Editing a minibinder against an N-acetyltransferase domain-containing protein

Target sequence: MPDCEISFNLSRIDFRSTSDLLMASYWGSGRSDETHRRAFANSLCAGAYIGGKQVGFGRAITDRTVFAYLADIIVWPEHRGRGIGTRLVQALIDHPDCKTVTHWSLATNDAHSVYEKLGFKPSTDGRYMRLDRIAPAE

Starting binder, 82 residues: MKKTLRERLKELREKIRDVVEQYYPDDEKLVDILEEILKGDFYEDEDDDIVSKKDDFTAIFTERNTLIIIYKDGDITIFILN

The two are predicted to dock like this:
Amino acid sequence: MPDCEISFNLSRIDFRSTSDLLMASYWGSGRSDETHRRAFANSLCAGAYIGGKQVGFGRAITDRTVFAYLADIIVWPEHRGRGIGTRLVQALIDHPDCKTVTHWSLATNDAHSVYEKLGFKPSTDGRYMRLDRIAPAE
Amino acid sequence: MKKTLRERLKELREKIRDVVEQYYPDDEKLVDILEEILKGDFYEDEDDDIVSKKDDFTAIFTERNTLIIIYKDGDITIFILN
């Protein structure tokens, strides 16, 4: 398996490819490029690179001190099945700015076993609540 | 069976050399940084991380086989070396 470089320099992110792939995902359909530009600018963003070419993306929404929420972990289709998503998550968790963060969370429809291998456990105690809103019209 | 610093450095250098071969010559800037790490002096810190401080970056290698490169401008590159 080739080693991949994980970089947190947002300027290296191929925005066009990353935004298109996220909008094709089950969770990102209906988003716009503007949504992604704002979301990425307010997140700790990671790119995965093989031979200098981007093969994956992930981000953490975090205060870098107490809490982090993993979002938009996605791997280019031709590179899936090689553990790149796991490496993105591990690199986000291991980021030196996040050393004090003890609470890492996410939501997933279909990758439970991947995250369980990284030490995540499903929450079953009902403590997490959610509010769904319709975005304001312009 | 805790590995000595010399044993850990041997493993680190082997893993970095493999990465250099993967990226040479396509990413000369990254290769130059990795080659400089290979030449570096290292010490173990209080967390058992292997550290080398350079003028342009700091390299940290953890017990989980994570190589963290922190550049002077605040950029960070990470390799999960397994």

The site combines the target's N-terminal strand region (P2 to N9), a patch around Y49 and G51, and a helix and loop running from R87 to K99. The binder's fifth strand pairs with the target strand, its first helix lies near target D3 and G51, and its fourth strand faces target D94 and P96. All structures and binding outcomes here are computed, not measured.

Each candidate edits the parent, the best binder so far, which at first is the starting design.

How do V19M, R64W, T77A and L81Q fare together?

Prediction: This candidate is expected to be a weaker binder, and it has no reliable pose. In the parent, loop residue R64 forms a salt bridge with target D94, while V19 and T77 touch target D3 and E5. Tryptophan cannot supply that charge pairing, though any of the edits could contribute.

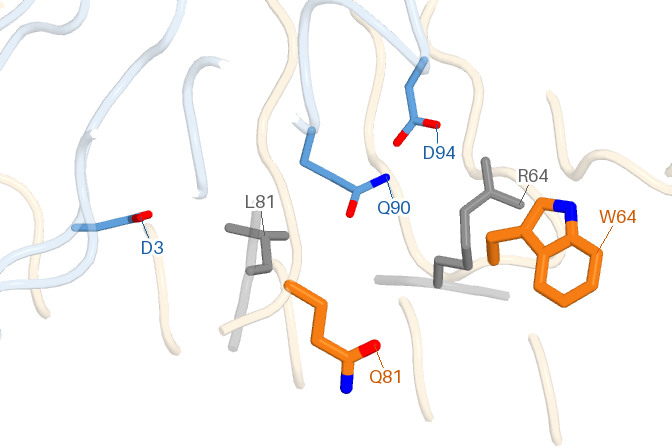
Binder edits R64W and L81Q with target D3, Q90 and D94, showing old side chains in gray, new ones in orange and target residues in blue. The close-ups each come from a single predicted structure, whose polar contacts are dashed; the text goes by what most predictions agree on, which may be fewer bonds.

What happens with D75S and L81K?

Prediction: Predicted affinity decreases, and the binder's placement becomes uncertain. The parent's D75, in the fifth strand, hydrogen bonds to target N9, whereas L81 has no steady partner. Serine may be too short for that bond, but its effect is not isolated.

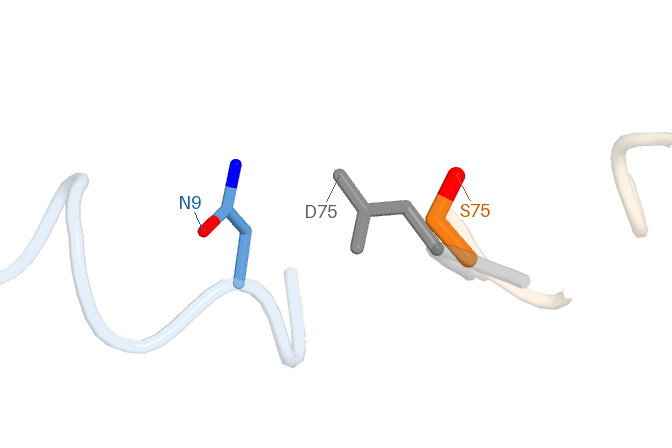
Binder edit D75S beside target N9.

What does I80V do on its own?

Prediction: Predicted affinity increases, and I80V is carried forward. Valine rests against target R87 and Q90 just as isoleucine does. A smaller branched side chain seems to suit this end of the fifth strand, although the contacts do not show why.

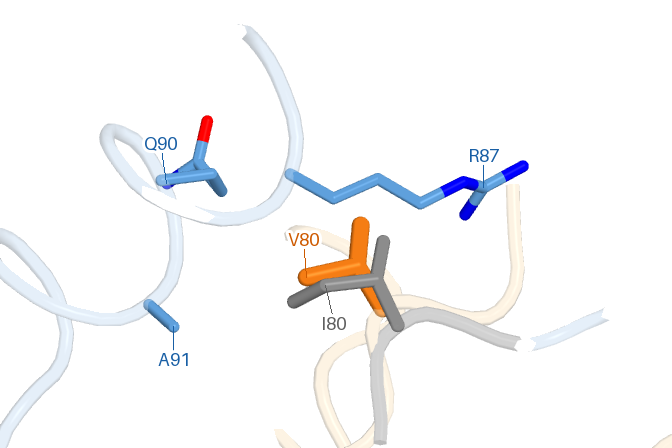
Binder edit I80V with target R87, Q90 and A91.

How does T77W compare with the parent?

Prediction: It is expected to be a much weaker binder. T77, in the fifth strand, lies against target E5, and with tryptophan there no dependable complex emerges. The large ring may crowd the paired strands, and threonine's preference for strand geometry may also be missed.

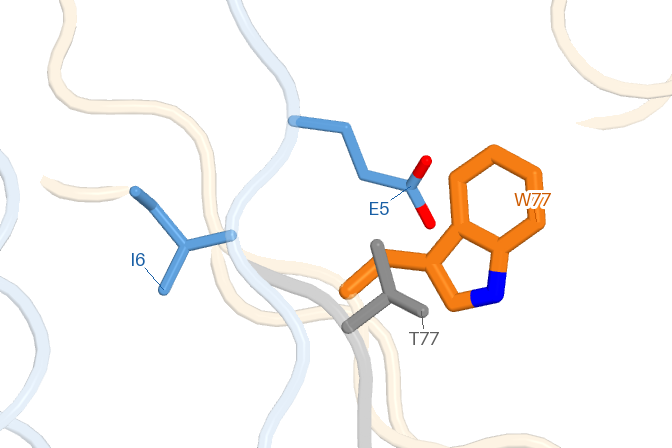
Binder edit T77W with target E5 and I6.

What follows from I68V with I76H?

Prediction: The pair comes out far behind in the prediction, without a settled pose. In the parent, I68 touches target P96 from the fourth strand, and I76 nestles against target F8, H95 and P96 from the fifth. Polar histidine plausibly fits this largely nonpolar patch poorly, though the edits are not separated here.

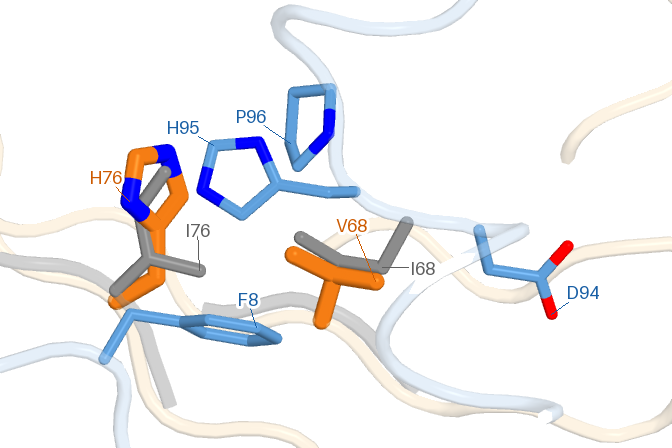
Binder edits I76H and I68V with target F8, D94, H95 and P96.

What about N65G with I76V?

Prediction: This candidate comes out ahead in the prediction and becomes the parent. V76 keeps the backbone hydrogen bond to target F8 and the packing against F8, H95 and P96, while binder I68 gains contact with target D94. Position 65 has no steady target contact before or after. Glycine might ease the adjoining turn, but either edit could be responsible.

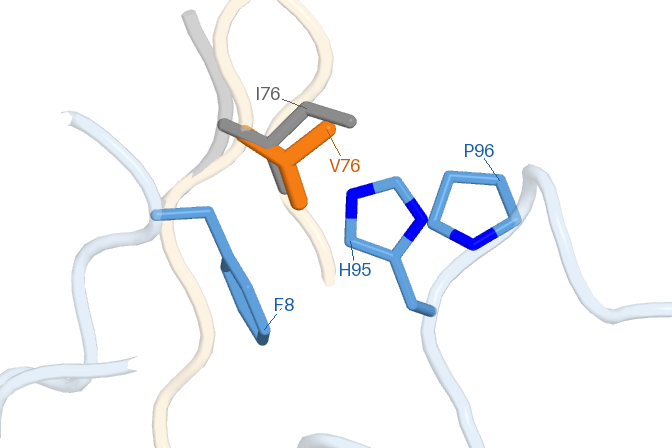
Binder edit I76V against target F8, H95 and P96.

Where do V19I, Q22F, D26V and T66S leave the design?

Prediction: A stronger binder is expected, and all four edits are kept. In the first helix, position 22 trades target P2 and D3 for packing against I50 and G51. V26 grazes target G51, and position 19 loses its contact with target D3. In the fourth strand, S66 retains the hydrogen bond to target D94 and adds one to Q90. Both nonpolar packing and the added bond may help.

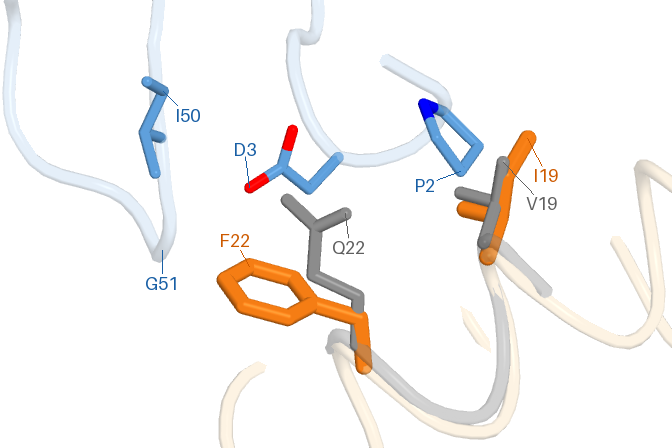
Binder edits Q22F and V19I with target P2, D3, I50 and G51.

What is the effect of V20I and I68V?

Prediction: Predicted affinity increases, so both join the parent. Position 20 has no steady target contact in either form. V68 stays on target P96 but releases D94, which binder T62 now hydrogen bonds to and R64 packs against. Valine may make room for these polar neighbors. Its acceptance here also points to I76H as the likelier cause of that earlier setback.

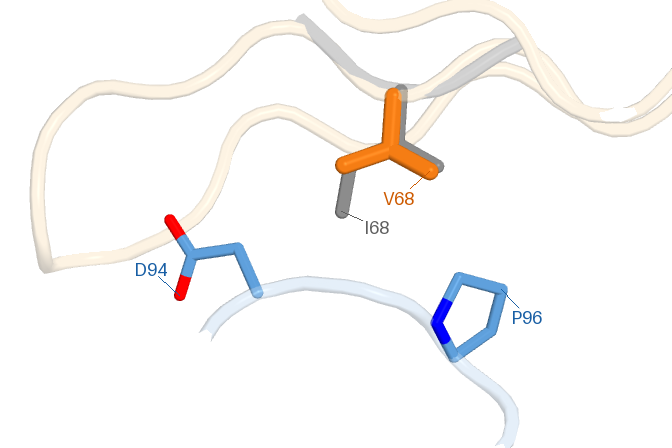
Binder edit I68V with target D94 and P96.

How do E28K and F61L perform?

Prediction: They come out ahead in the prediction and are carried forward. Neither position, in the second helix and third strand respectively, steadily touches the target before or after. Elsewhere, binder Y23 regains a hydrogen bond to the backbone of target Y49, and V26 settles against target G51. The benefit is presumably indirect.

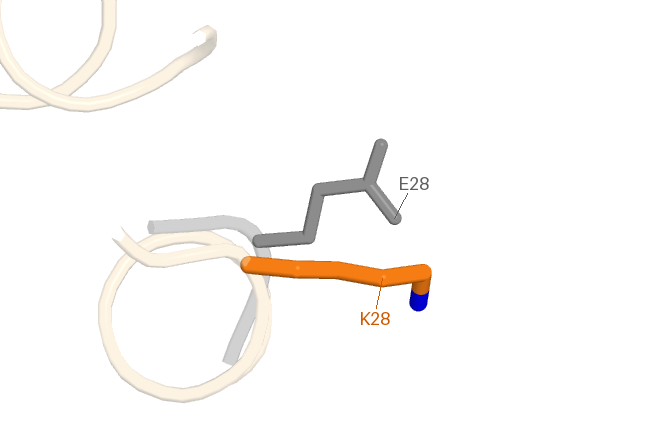
Binder edit E28K, with no target residue near enough to draw.

What do V76P and L81M bring?

Prediction: Predicted affinity decreases. P76 still lies against target F8, H95 and P96, but the backbone hydrogen bond with F8 disappears. Proline has no amide hydrogen and suits strands poorly, so disrupted pairing is the likely cause. Position 81 still lacks a steady partner.

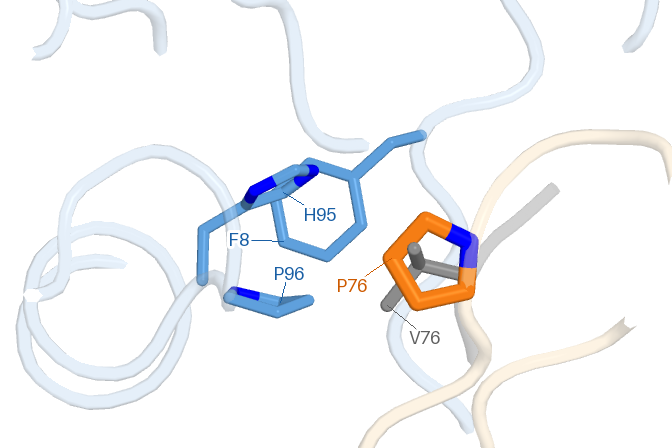
Binder edit V76P with target F8, H95 and P96.

How does the design respond to S66F and I78V?

Prediction: It falls far behind in the prediction and cannot be placed reliably. The parent's S66 hydrogen bonds to target Q90 and D94, which phenylalanine's side chain cannot do. I78 pairs with the backbone of target I6 and packs against target F8 and A91, a space valine may underfill. Either change could matter.

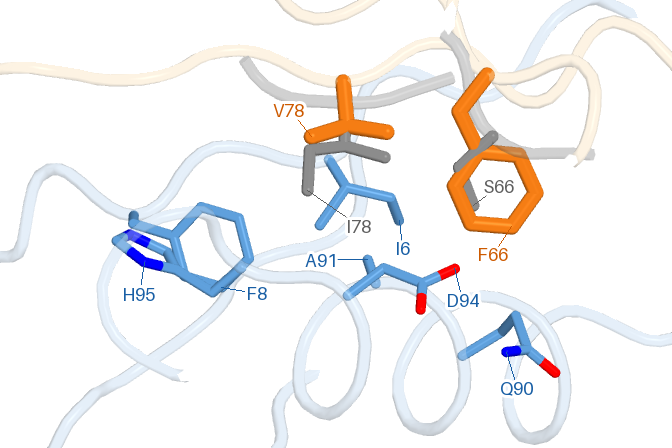
Binder edits I78V and S66F with target I6, F8, Q90, A91, D94 and H95.

What results from F22L, D47V, F79A and V80P?

Prediction: A much weaker binder is expected, with no trustworthy pose. D47V removes the loop charge that pairs with target K99. F22L and F79A remove rings that cover the target around I50 and at C4 and E5, respectively, and V80P may distort the pairing strand. Their shares cannot be separated.

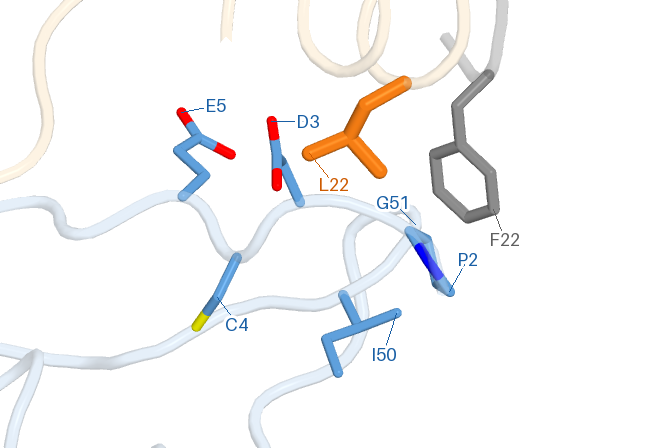
Binder edit F22L, laid onto the parent's pose, near target P2, D3, I50 and G51.

What happens when I19L accompanies R64S?

Prediction: Predicted affinity decreases sharply. L19 touches target D3, as I19 does in the current parent. S64 hydrogen bonds to target D94 but lacks arginine's salt bridge and its contacts with target Q90. Binder Y23 also loses bonds to the backbone of target D3 and Y49, so the cost may be spread across both regions.

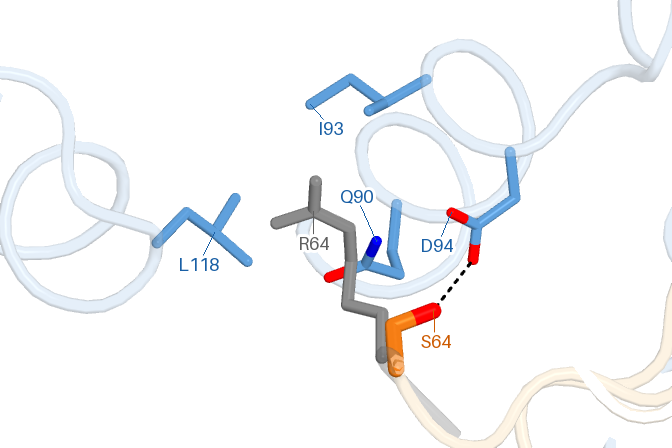
Binder edit R64S with target Q90, I93, D94 and L118.

How do R64I and V76A compare with the parent?

Prediction: They come out far behind in the prediction. I64 preserves the backbone bond to target Q90 and the packing against Q90 and D94, but not the salt bridge. A76 touches only target P96, losing H95 and both the packing and backbone bond with F8. Lost charge and an underfilled patch are both plausible causes.

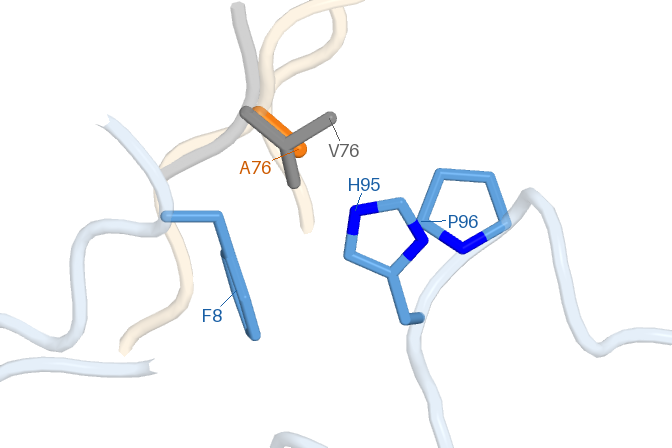
Binder edit V76A with target F8, H95 and P96.

What about E21K with R64N?

Prediction: This candidate is expected to be a weaker binder. Helix position 21 has no steady target contact either way. N64 touches target Q90 and hydrogen bonds to D94 in place of the salt bridge, while binder T62 and S66 lose their bonds to target D94 and Q90, respectively. Arginine may help organize this polar cluster.

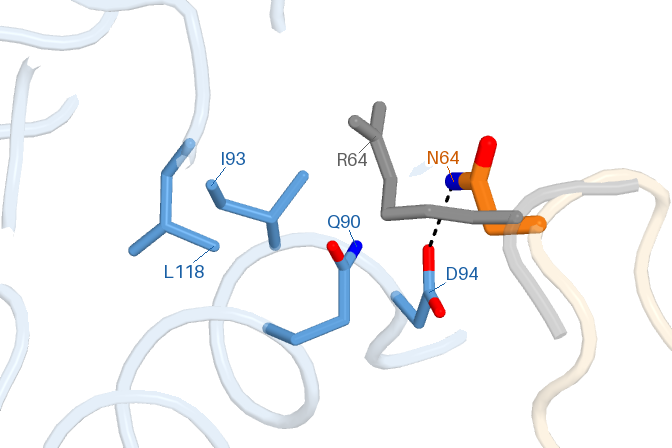
Binder edit R64N with target Q90, I93, D94 and L118.

What do F22Y and R64Q do together?

Prediction: Predicted affinity decreases by a large margin. Y22 keeps target P2 and I50 but loses G51. Q64 only brushes target Q90 and D94, and binder T62 and S66 again lose those same bonds. This fits a need for arginine, although the tyrosine may also contribute.

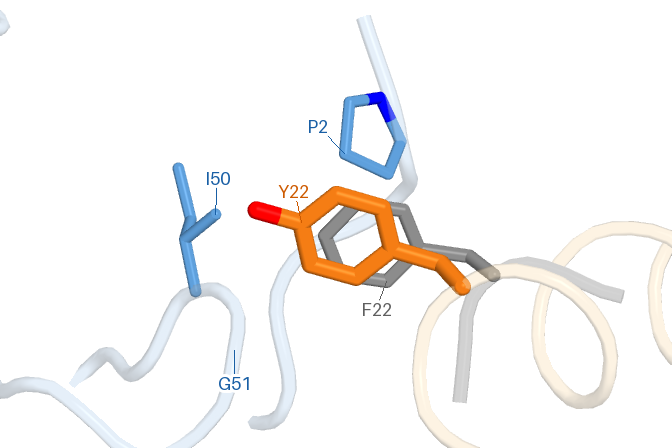
Binder edit F22Y with target P2, I50 and G51.

How do K15R, Y23K, S66G and N82G fare?

Prediction: The candidate lands far behind in the prediction, its pose unresolved. In the parent, Y23 hydrogen bonds to the target backbone at D3, Y49 and G51, S66 to target Q90 and D94, and N82 to target Q90, while K15 has no steady contact. Replacing several bonding residues at once probably explains the drop.

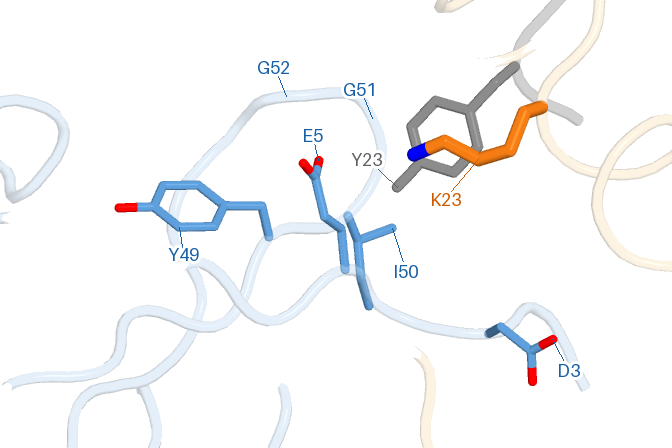
Binder edit Y23K with target D3, E5, Y49, I50, G51 and G52.

The best design overall is the parent formed by adding E28K and F61L. It also carries V19I, V20I, Q22F, D26V, N65G, T66S, I68V, I76V and I80V. Its interface is confidently modelled, and it is expected to be a much stronger binder than the starting design.

Final sequence: MKKTLRERLKELREKIRDIIEFYYPVDKKLVDILEEILKGDFYEDEDDDIVSKKDDFTAILTERGSLVIIYKDGDVTIFVLN

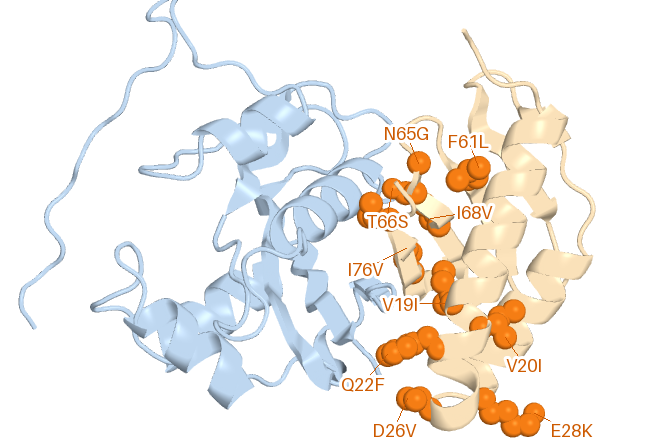
The final complex, with the target in pale blue, the binder in pale orange and side chains that differ from the start as orange spheres.

Against this target, the predictions favor a binder strand whose positions 76 and 78 pair with the backbone of target F8 and I6. Branched nonpolar side chains suit it: valine at 76 and 80, and isoleucine at 78, with T77 and F79 between them. Binder V68 and I70 cover target P96. Around target Q90 and D94, the predictions favor arginine at binder position 64, flanked by small hydroxyl side chains at 62 and 66. Every replacement of R64 falls behind, although always alongside other edits. Aromatic F22 and Y23 suit the target patch around G51, and acidic D47 and D49 complement target K99.

The clearest thing to avoid is tryptophan at binder position 77. Combined edits also argue, less directly, against histidine, proline or alanine at 76, against losing the charge at 64 or the hydroxyl at 66, and against stripping the rings from 22, 23 and 79.